Interviewer: The target is the bacterial large ribosomal subunit protein uL30: MTKVRIKQIRSAIDRSTKQKRTLQALGLRKINASVEHQLNDNIRGMIFRVSHLVEVEEISGTDGSETKAAGGQSVNAIAEEE

The starting binder is an antibody Fv: VH: DVQLQESGPSLVKPSQTLSLTCSVTGDSAAPALWSWIRKFPGNRLEYMGYVVTESFAFYNPSLKSRISITRDTSKNQYYLDLNSVTTEDTATYYCANGRGDYWGQGTLVTVSA VL: DIVLTQSPATLSVTPGNSVSLSCRASQSIDDDLHWYQQKSHESPRLLIKAASTLQSGIPSRFSGSGSGTDFTLSINSVETEDFGMYFCQQYYTELITFGGGTKLEIK

Co-folded model of the target and the binder:
């Protein structure tokens, strides 16, 4: 199970509707915004579509009491609390 | 501006593993995905796959049993391992960013006894 | 796999004339198509992205058109530096595929 942080590094202005919808589906709304997701084929496909607009960093699982929920649409809530 | 440079052996024997490194330099942010592409004699191009994180990749199904693409973010490098090569794997190997926006110079790998 | 068929395989042209290169996809790929130039002993160079968007730094004599299954790269007034191979590439799916190429050569 791989968890990633996805950061929007380029603006969606002047990008196709498909790219804008993909960013929205990831939970990214503006440059420098970040979201966390558990990687799966669907998330990988979204990253592929907007690969020139984002950067991706693998996260060691942040298990334990200090973890707060990110604004992302993660389904890995059991391991992260909050 | 991003520069990509392939490195590794130019000659590999059949049945061995072909291992290549792509080194990334420049002022680009850490890009989302990095690709390997090869060009066979006769100018046919084949997309091999890409890596997203240090261990999460997409592979061309025709190579899936033999290919591994990995990344070391601390070194700004990513790697190609192609197992059990044959002479049909002789090609120029390129690393590229994303979906092919920028390409390395390419490195010819010959598979021969 | 999405097959891209490029035609003609070879195109001989006198510098100064204009040419069009064809790329046809086996299924609709919207506008998810790049065009590349590759000269001898060089790596591929992105010319056109998303079927019709000229890449920064590419001369305006290059243009792209089409969507769906039929795509065209046009070179207005070919210059001697333009000779070489041209490839189309689709990225509609994660399994990126390339056309077989068109060789543009001096007549």

Where do they meet?

Designer: On a largely helical face of the target. Heavy Leu33 and Tyr50 and light Tyr91 and Ile96 gather around its Phe48, while light-chain carboxylates pair with its Lys18 and Arg44. Binder residues are marked heavy or light and numbered sequentially along each chain; unmarked residues are the target's. Every structure and outcome here is computed, not measured.

Interviewer: Each round builds on the best design so far, the reference. Is heavy Ala30 to Gly a predicted upgrade or downgrade?

Designer: Neither, a sideways move. Alanine only grazes Val54, and glycine brushes Ile9, Val54 and Glu55, so the methyl group seems dispensable.

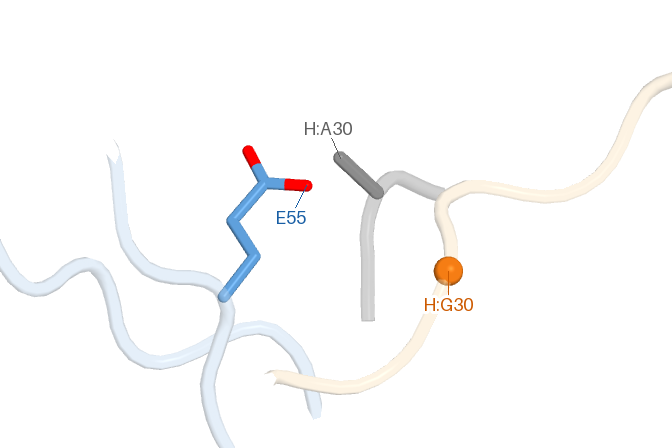
Heavy Ala30 to Gly near Glu55, with the old side chain gray, the new orange and the target blue. These views use one predicted model apiece and draw its polar contacts as dashes; the text follows the consensus of the predictions, so the two can differ.

Interviewer: Is heavy Thr53 to Ile with heavy Ser55 to Asp expected to bind worse?

Designer: No, about equally. Isoleucine gives up threonine's hydrogen bond to Glu58 but adds packing against Val4 and Leu39, perhaps an even trade. Heavy position 55 stays peripheral, skimming Thr2 instead of Glu58.

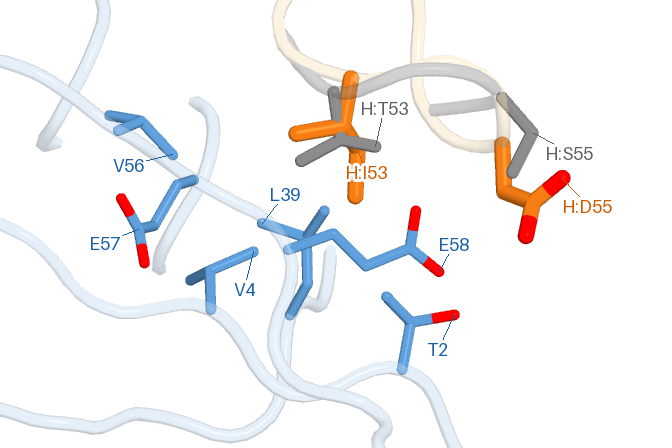
Heavy Thr53 to Ile and Ser55 to Asp, with Thr2, Val4, Leu39 and Glu58.

Interviewer: Take heavy Ala30 to Asn, Pro31 to Phe and Leu33 to Glu. Tighter or looser in the prediction?

Designer: Looser. Asparagine hydrogen-bonds to Glu55 and phenylalanine reaches Ile9, Arg10 and His52, but glutamate, though bonded to Ser51, loses leucine's contact with Phe48. The binder shifts, taking heavy Tyr50 and Phe58 off Arg44. The new peripheral contacts apparently cannot repay the central losses.

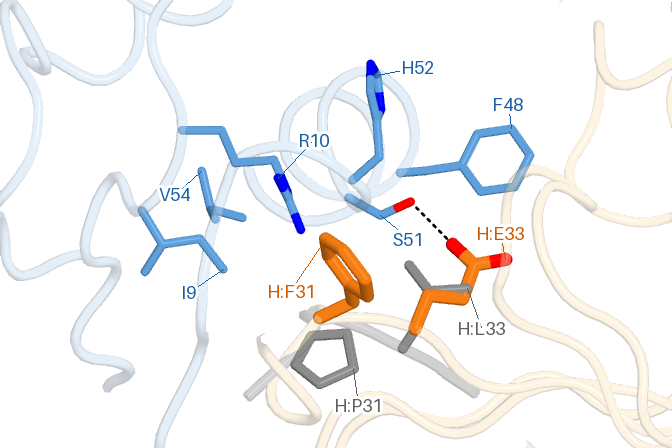
Heavy Leu33 to Glu and Pro31 to Phe near Ile9, Phe48 and Ser51, the old binder overlaid on the new pose.

Interviewer: Does heavy Ala32 to Gly hold the modelled target more tightly?

Designer: Seemingly not; its grip stays similar. Alanine's packing against Ser51 and Val54 fades to a faint touch, at little apparent cost.

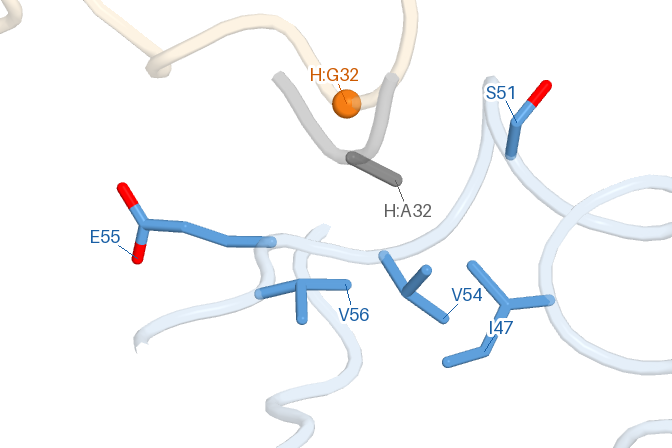
Heavy Ala32 to Gly beside Ser51 and Val54.

Interviewer: How would you categorise heavy Leu33 to Met and Val52 to Tyr, with light Asp30 to Gln?

Designer: Affinity-reducing, as predicted. Methionine and tyrosine keep their predecessors' partners, but neutral glutamine forfeits the salt bridge to Lys18. The pose moves, and heavy Arg99 leaves Phe48 and Arg49. Lost charge or added bulk could be responsible.

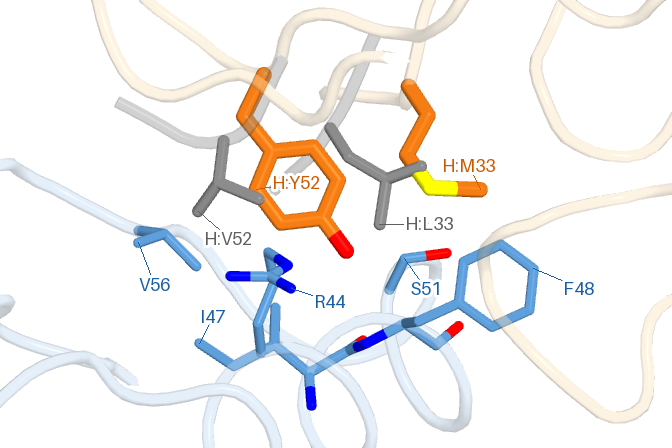
Heavy Val52 to Tyr and Leu33 to Met, with Phe48, Ser51 and Val56.

Interviewer: Does heavy Leu33 to Glu, with light Asp30 to Ala and Asp32 to Glu, strengthen predicted binding?

Designer: No, it weakens. Light Glu32 preserves its salt bridge to Lys18, but alanine cannot. Heavy Glu33 keeps leucine's neighbours and bonds to the Phe48 backbone, yet the binder shifts and heavy Arg99 loses that ring. A carboxylate may be poorly suited to so hydrophobic a spot.

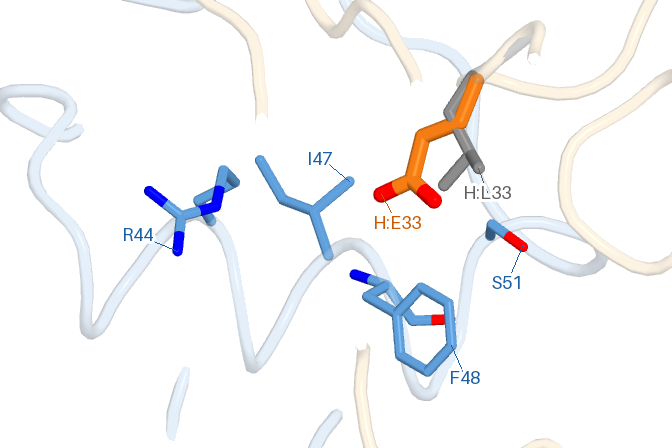
Heavy Leu33 to Glu beside Phe48 and Ser51.

Interviewer: Heavy Leu33 to Asn with light Tyr91 to Ser: upgrade or downgrade?

Designer: A large predicted downgrade. Both original side chains lie against Phe48, and the variant has no reliable placement on the target. Smaller, polar replacements plausibly strip away the ring's hydrophobic surroundings, though their effects cannot be separated.

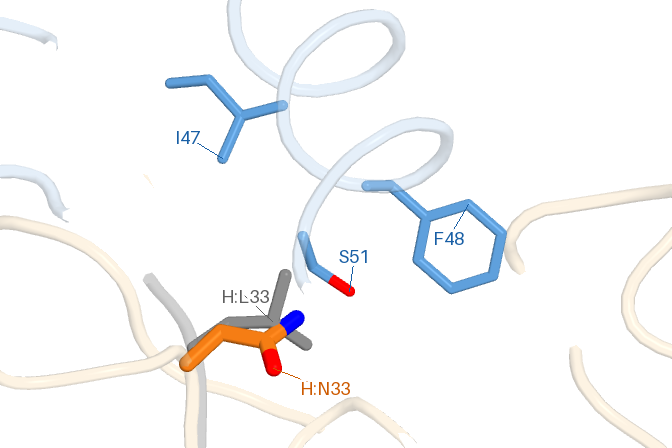
Heavy Leu33 to Asn near Phe48 and Ser51, the variant overlaid on the earlier pose.

Interviewer: Do heavy Tyr50 to Arg, Phe56 to Leu and Arg99 to Leu bind worse?

Designer: Yes, in the prediction. Heavy Arg50 holds Phe48 but not Arg44, which might repel it. Heavy Leu56 misses Asn40, and heavy Leu99 trades Phe48 and the Arg49 backbone for His52. The pose also changes, parting light Asp32 from Lys18.

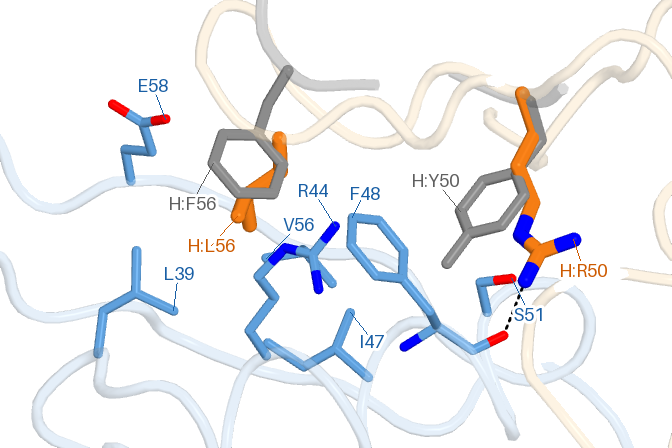
Heavy Phe56 to Leu and Tyr50 to Arg near Leu39, Arg44 and Phe48, the old binder overlaid on the new pose.

Interviewer: Heavy Ala32 to Asp with heavy Phe56 to Trp: tighter or looser?

Designer: Looser, as computed. Aspartate makes only glancing contact with Ser51 and His52, while tryptophan keeps Leu39 and Arg44 but loses Asn40. The binder moves and light Asp32 gains a salt bridge to Arg49, which seems insufficient compensation for poorer packing.

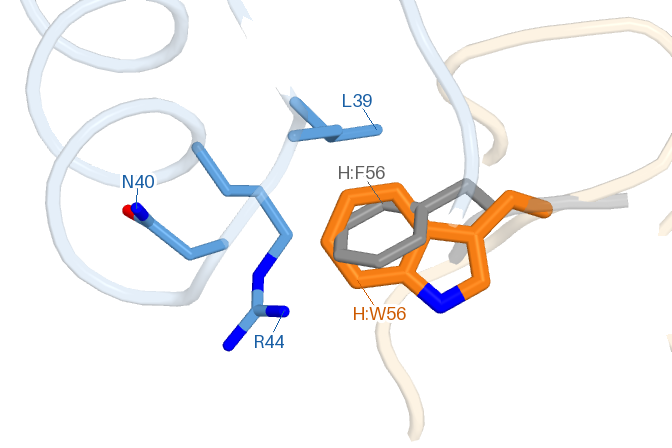
Heavy Phe56 to Trp, with Leu39, Asn40 and Arg44.

Interviewer: Do heavy Ser55 to Glu, Gly98 to Val and Arg99 to Lys tighten the hold?

Designer: Seemingly not; the predicted grip is similar. Glutamate finds no lasting partner. Lysine settles against His52, giving up Phe48 and the Arg49 backbone, but valine now covers Phe48, possibly offsetting that loss.

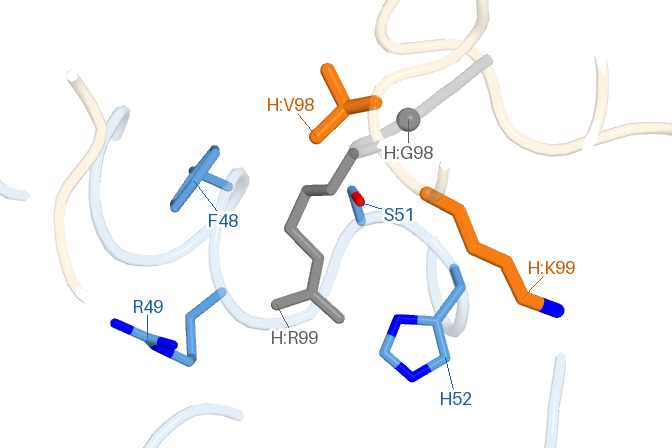
Heavy Arg99 to Lys and Gly98 to Val, with Phe48, Arg49 and His52.

Interviewer: Categorise light Asp32 to Tyr with light Ile96 to Tyr.

Designer: Strongly affinity-reducing, by prediction. Light Tyr32 rests against Lys18 and Arg49 but cannot form a salt bridge. Light Tyr96 still meets Phe48, while heavy Arg99 loses Phe48 and Arg49 and ends up near the like-charged Arg15. Crowding and lost charge pairing may both contribute.

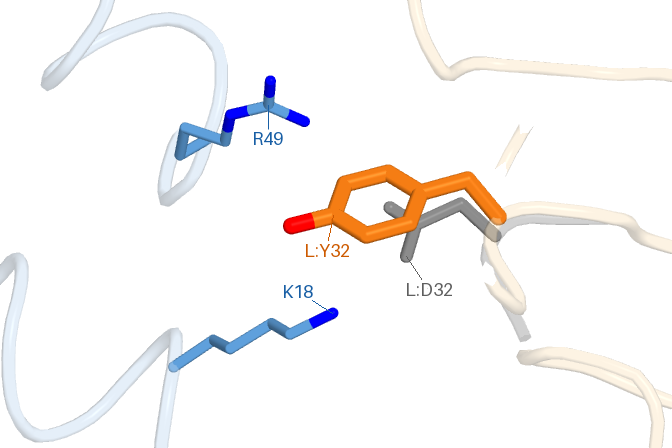
Light Asp32 to Tyr beside Lys18 and Arg49.

Interviewer: Does heavy Phe58 to Tyr with light Tyr92 to Asp strengthen binding?

Designer: Yes, predicted binding strengthens, and this pair becomes the reference. The heavy-chain ring stays against Arg44. Light position 92, previously without a stable partner, now joins light Asp30 and Asp32 in pairing with Lys18. That salt bridge is a plausible cause, though neither swap appears alone.

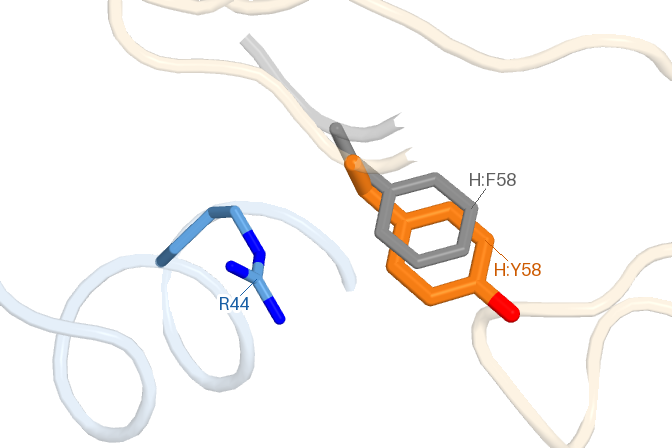
Heavy Phe58 to Tyr beside Arg44.

Interviewer: Is heavy Val52 to Ser an upgrade or a downgrade?

Designer: A large downgrade in the prediction. Valine nestles against Ile47 and Val56 in this reference, whereas serine holds nothing consistently. The binder shifts, and heavy Ala32, Tyr50 and Thr53 lose packing too. This single swap suggests the valine is a hydrophobic anchor for its loop.

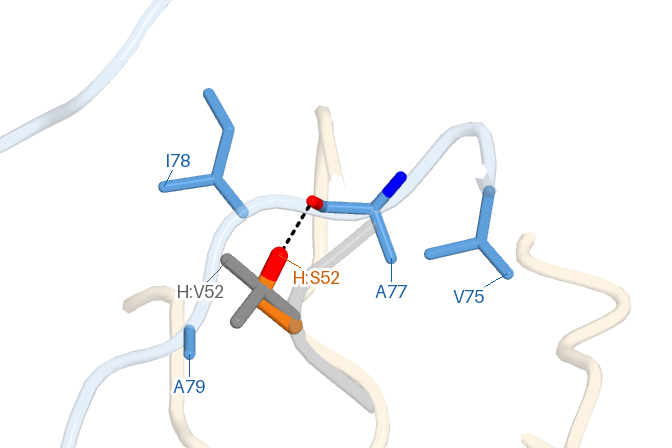
Heavy Val52 to Ser with Val75, Ala77 and Ile78, the old binder overlaid on the new pose.

Interviewer: Is light Glu94 to Asp worse?

Designer: Yes, it is predicted to bind worse. The salt bridge to Arg44 survives, but the shorter side chain no longer touches Phe48, and heavy Glu54 loses its backbone hydrogen bond to Glu58. Glutamate's length apparently matters as well as its charge.

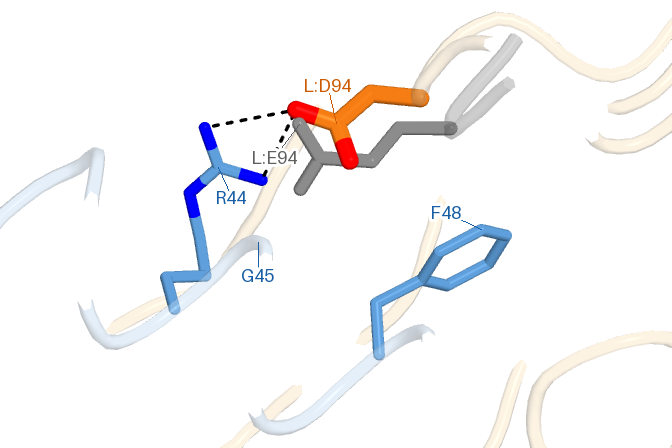
Light Glu94 to Asp, with Arg44 and Phe48.

Interviewer: Heavy Ala32 to Pro: tighter or looser?

Designer: Tighter in the prediction, so it joins the reference. Proline keeps the Ser51 contact and extends to Val56. Its ring may also stiffen the loop. Since glycine changed little here, the benefit seems to come from something proline adds.

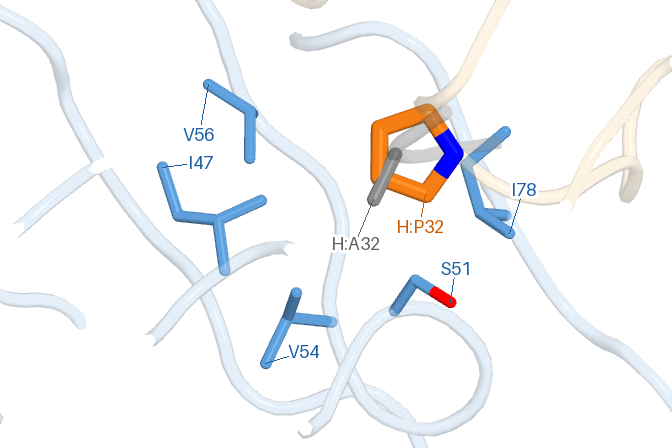
Heavy Ala32 to Pro, with Ser51 and Val56.

Interviewer: Do heavy Pro31 to Arg and Arg99 to Gln hold on more tightly?

Designer: Seemingly not; the predicted grip loosens. Heavy Arg31 gives up proline's contact with Ser51 and approaches Arg10, a likely repulsion. Glutamine retains Phe48 but loses the hydrogen bonds that heavy Arg99 now makes to His52 and the Arg49 backbone. New bonds to Glu58 appear not to compensate.

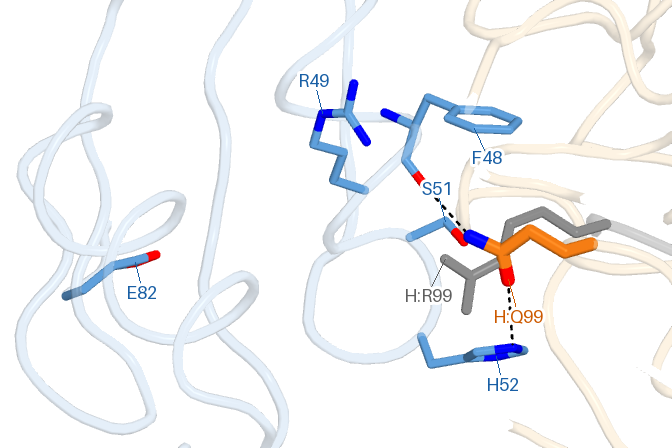
Heavy Arg99 to Gln, with Phe48, Arg49 and His52.

Interviewer: Categorise heavy Phe56 to Tyr and Arg99 to Tyr, with light Ile96 to Val.

Designer: Predicted to be affinity-enhancing, and all are kept. Heavy Tyr56 preserves packing against Leu39, Asn40 and Arg44 and adds hydrogen bonds to Asp41. Heavy Tyr99 maintains the bonds to the Phe48 and Arg49 backbone while lying against Phe48 and His52, and light Val96 still touches Phe48. Tyrosine's combination of ring and hydroxyl may suit both sites, but the credit cannot be divided.

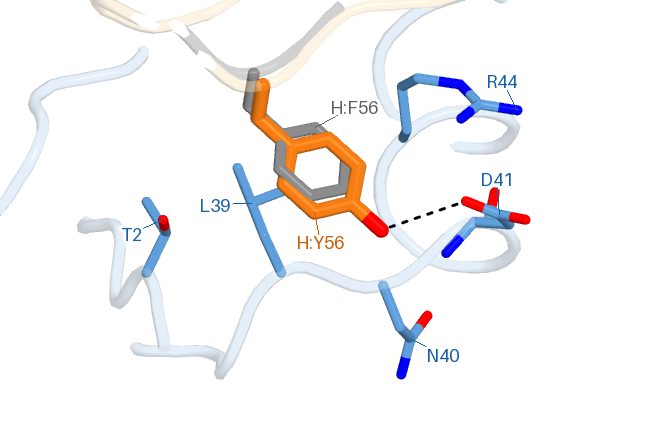
Heavy Phe56 to Tyr, with Leu39, Asn40, Asp41 and Arg44.

Interviewer: Which design comes out best overall?

Designer: That one, with a confidently modelled interface and far better predicted binding than the start. It carries heavy Pro32, Tyr56, Tyr58 and Tyr99, plus light Asp92 and Val96: VH: DVQLQESGPSLVKPSQTLSLTCSVTGDSAAPPLWSWIRKFPGNRLEYMGYVVTESYAYYNPSLKSRISITRDTSKNQYYLDLNSVTTEDTATYYCANGYGDYWGQGTLVTVSA VL: DIVLTQSPATLSVTPGNSVSLSCRASQSIDDDLHWYQQKSHESPRLLIKAASTLQSGIPSRFSGSGSGTDFTLSINSVETEDFGMYFCQQYDTELVTFGGGTKLEIK

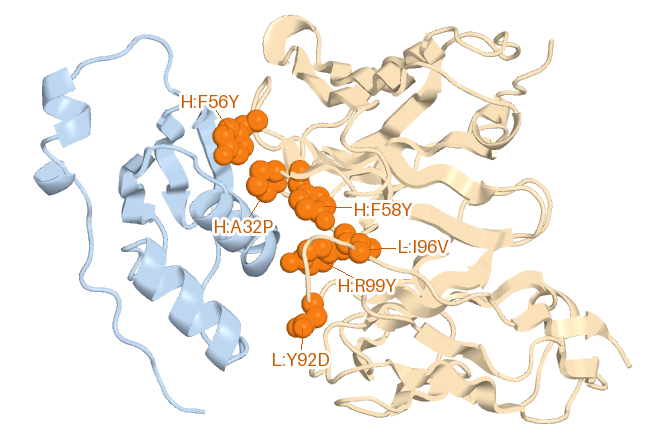
The final complex, target pale blue and binder pale orange, with side chains that differ from the start as orange spheres.

Interviewer: So what does this target want from a binder?

Designer: The predictions favor hydrophobic cover around Phe48, supplied by heavy Leu33, Tyr50 and Tyr99 and light Val96, with compact nonpolar side chains at heavy 32 and 52 for the Ile47, Ser51 and Val56 patch. They favor tyrosine at heavy 56, reaching Asp41, and an aromatic ring at heavy 58 against Arg44. Lys18 is matched by aspartates at light 30, 32 and 92, while glutamate at light 94 spans Arg44 and Phe48.

The clearest things to avoid are serine at heavy 52 and aspartate at light 94, each unfavorable alone. Combined swaps also caution against polar residues at heavy 33, removing carboxylates near Lys18, and placing arginine beside the target's arginines. Heavy 30, 53 and 55 look more tolerant, though the changes tried there bring no predicted gain.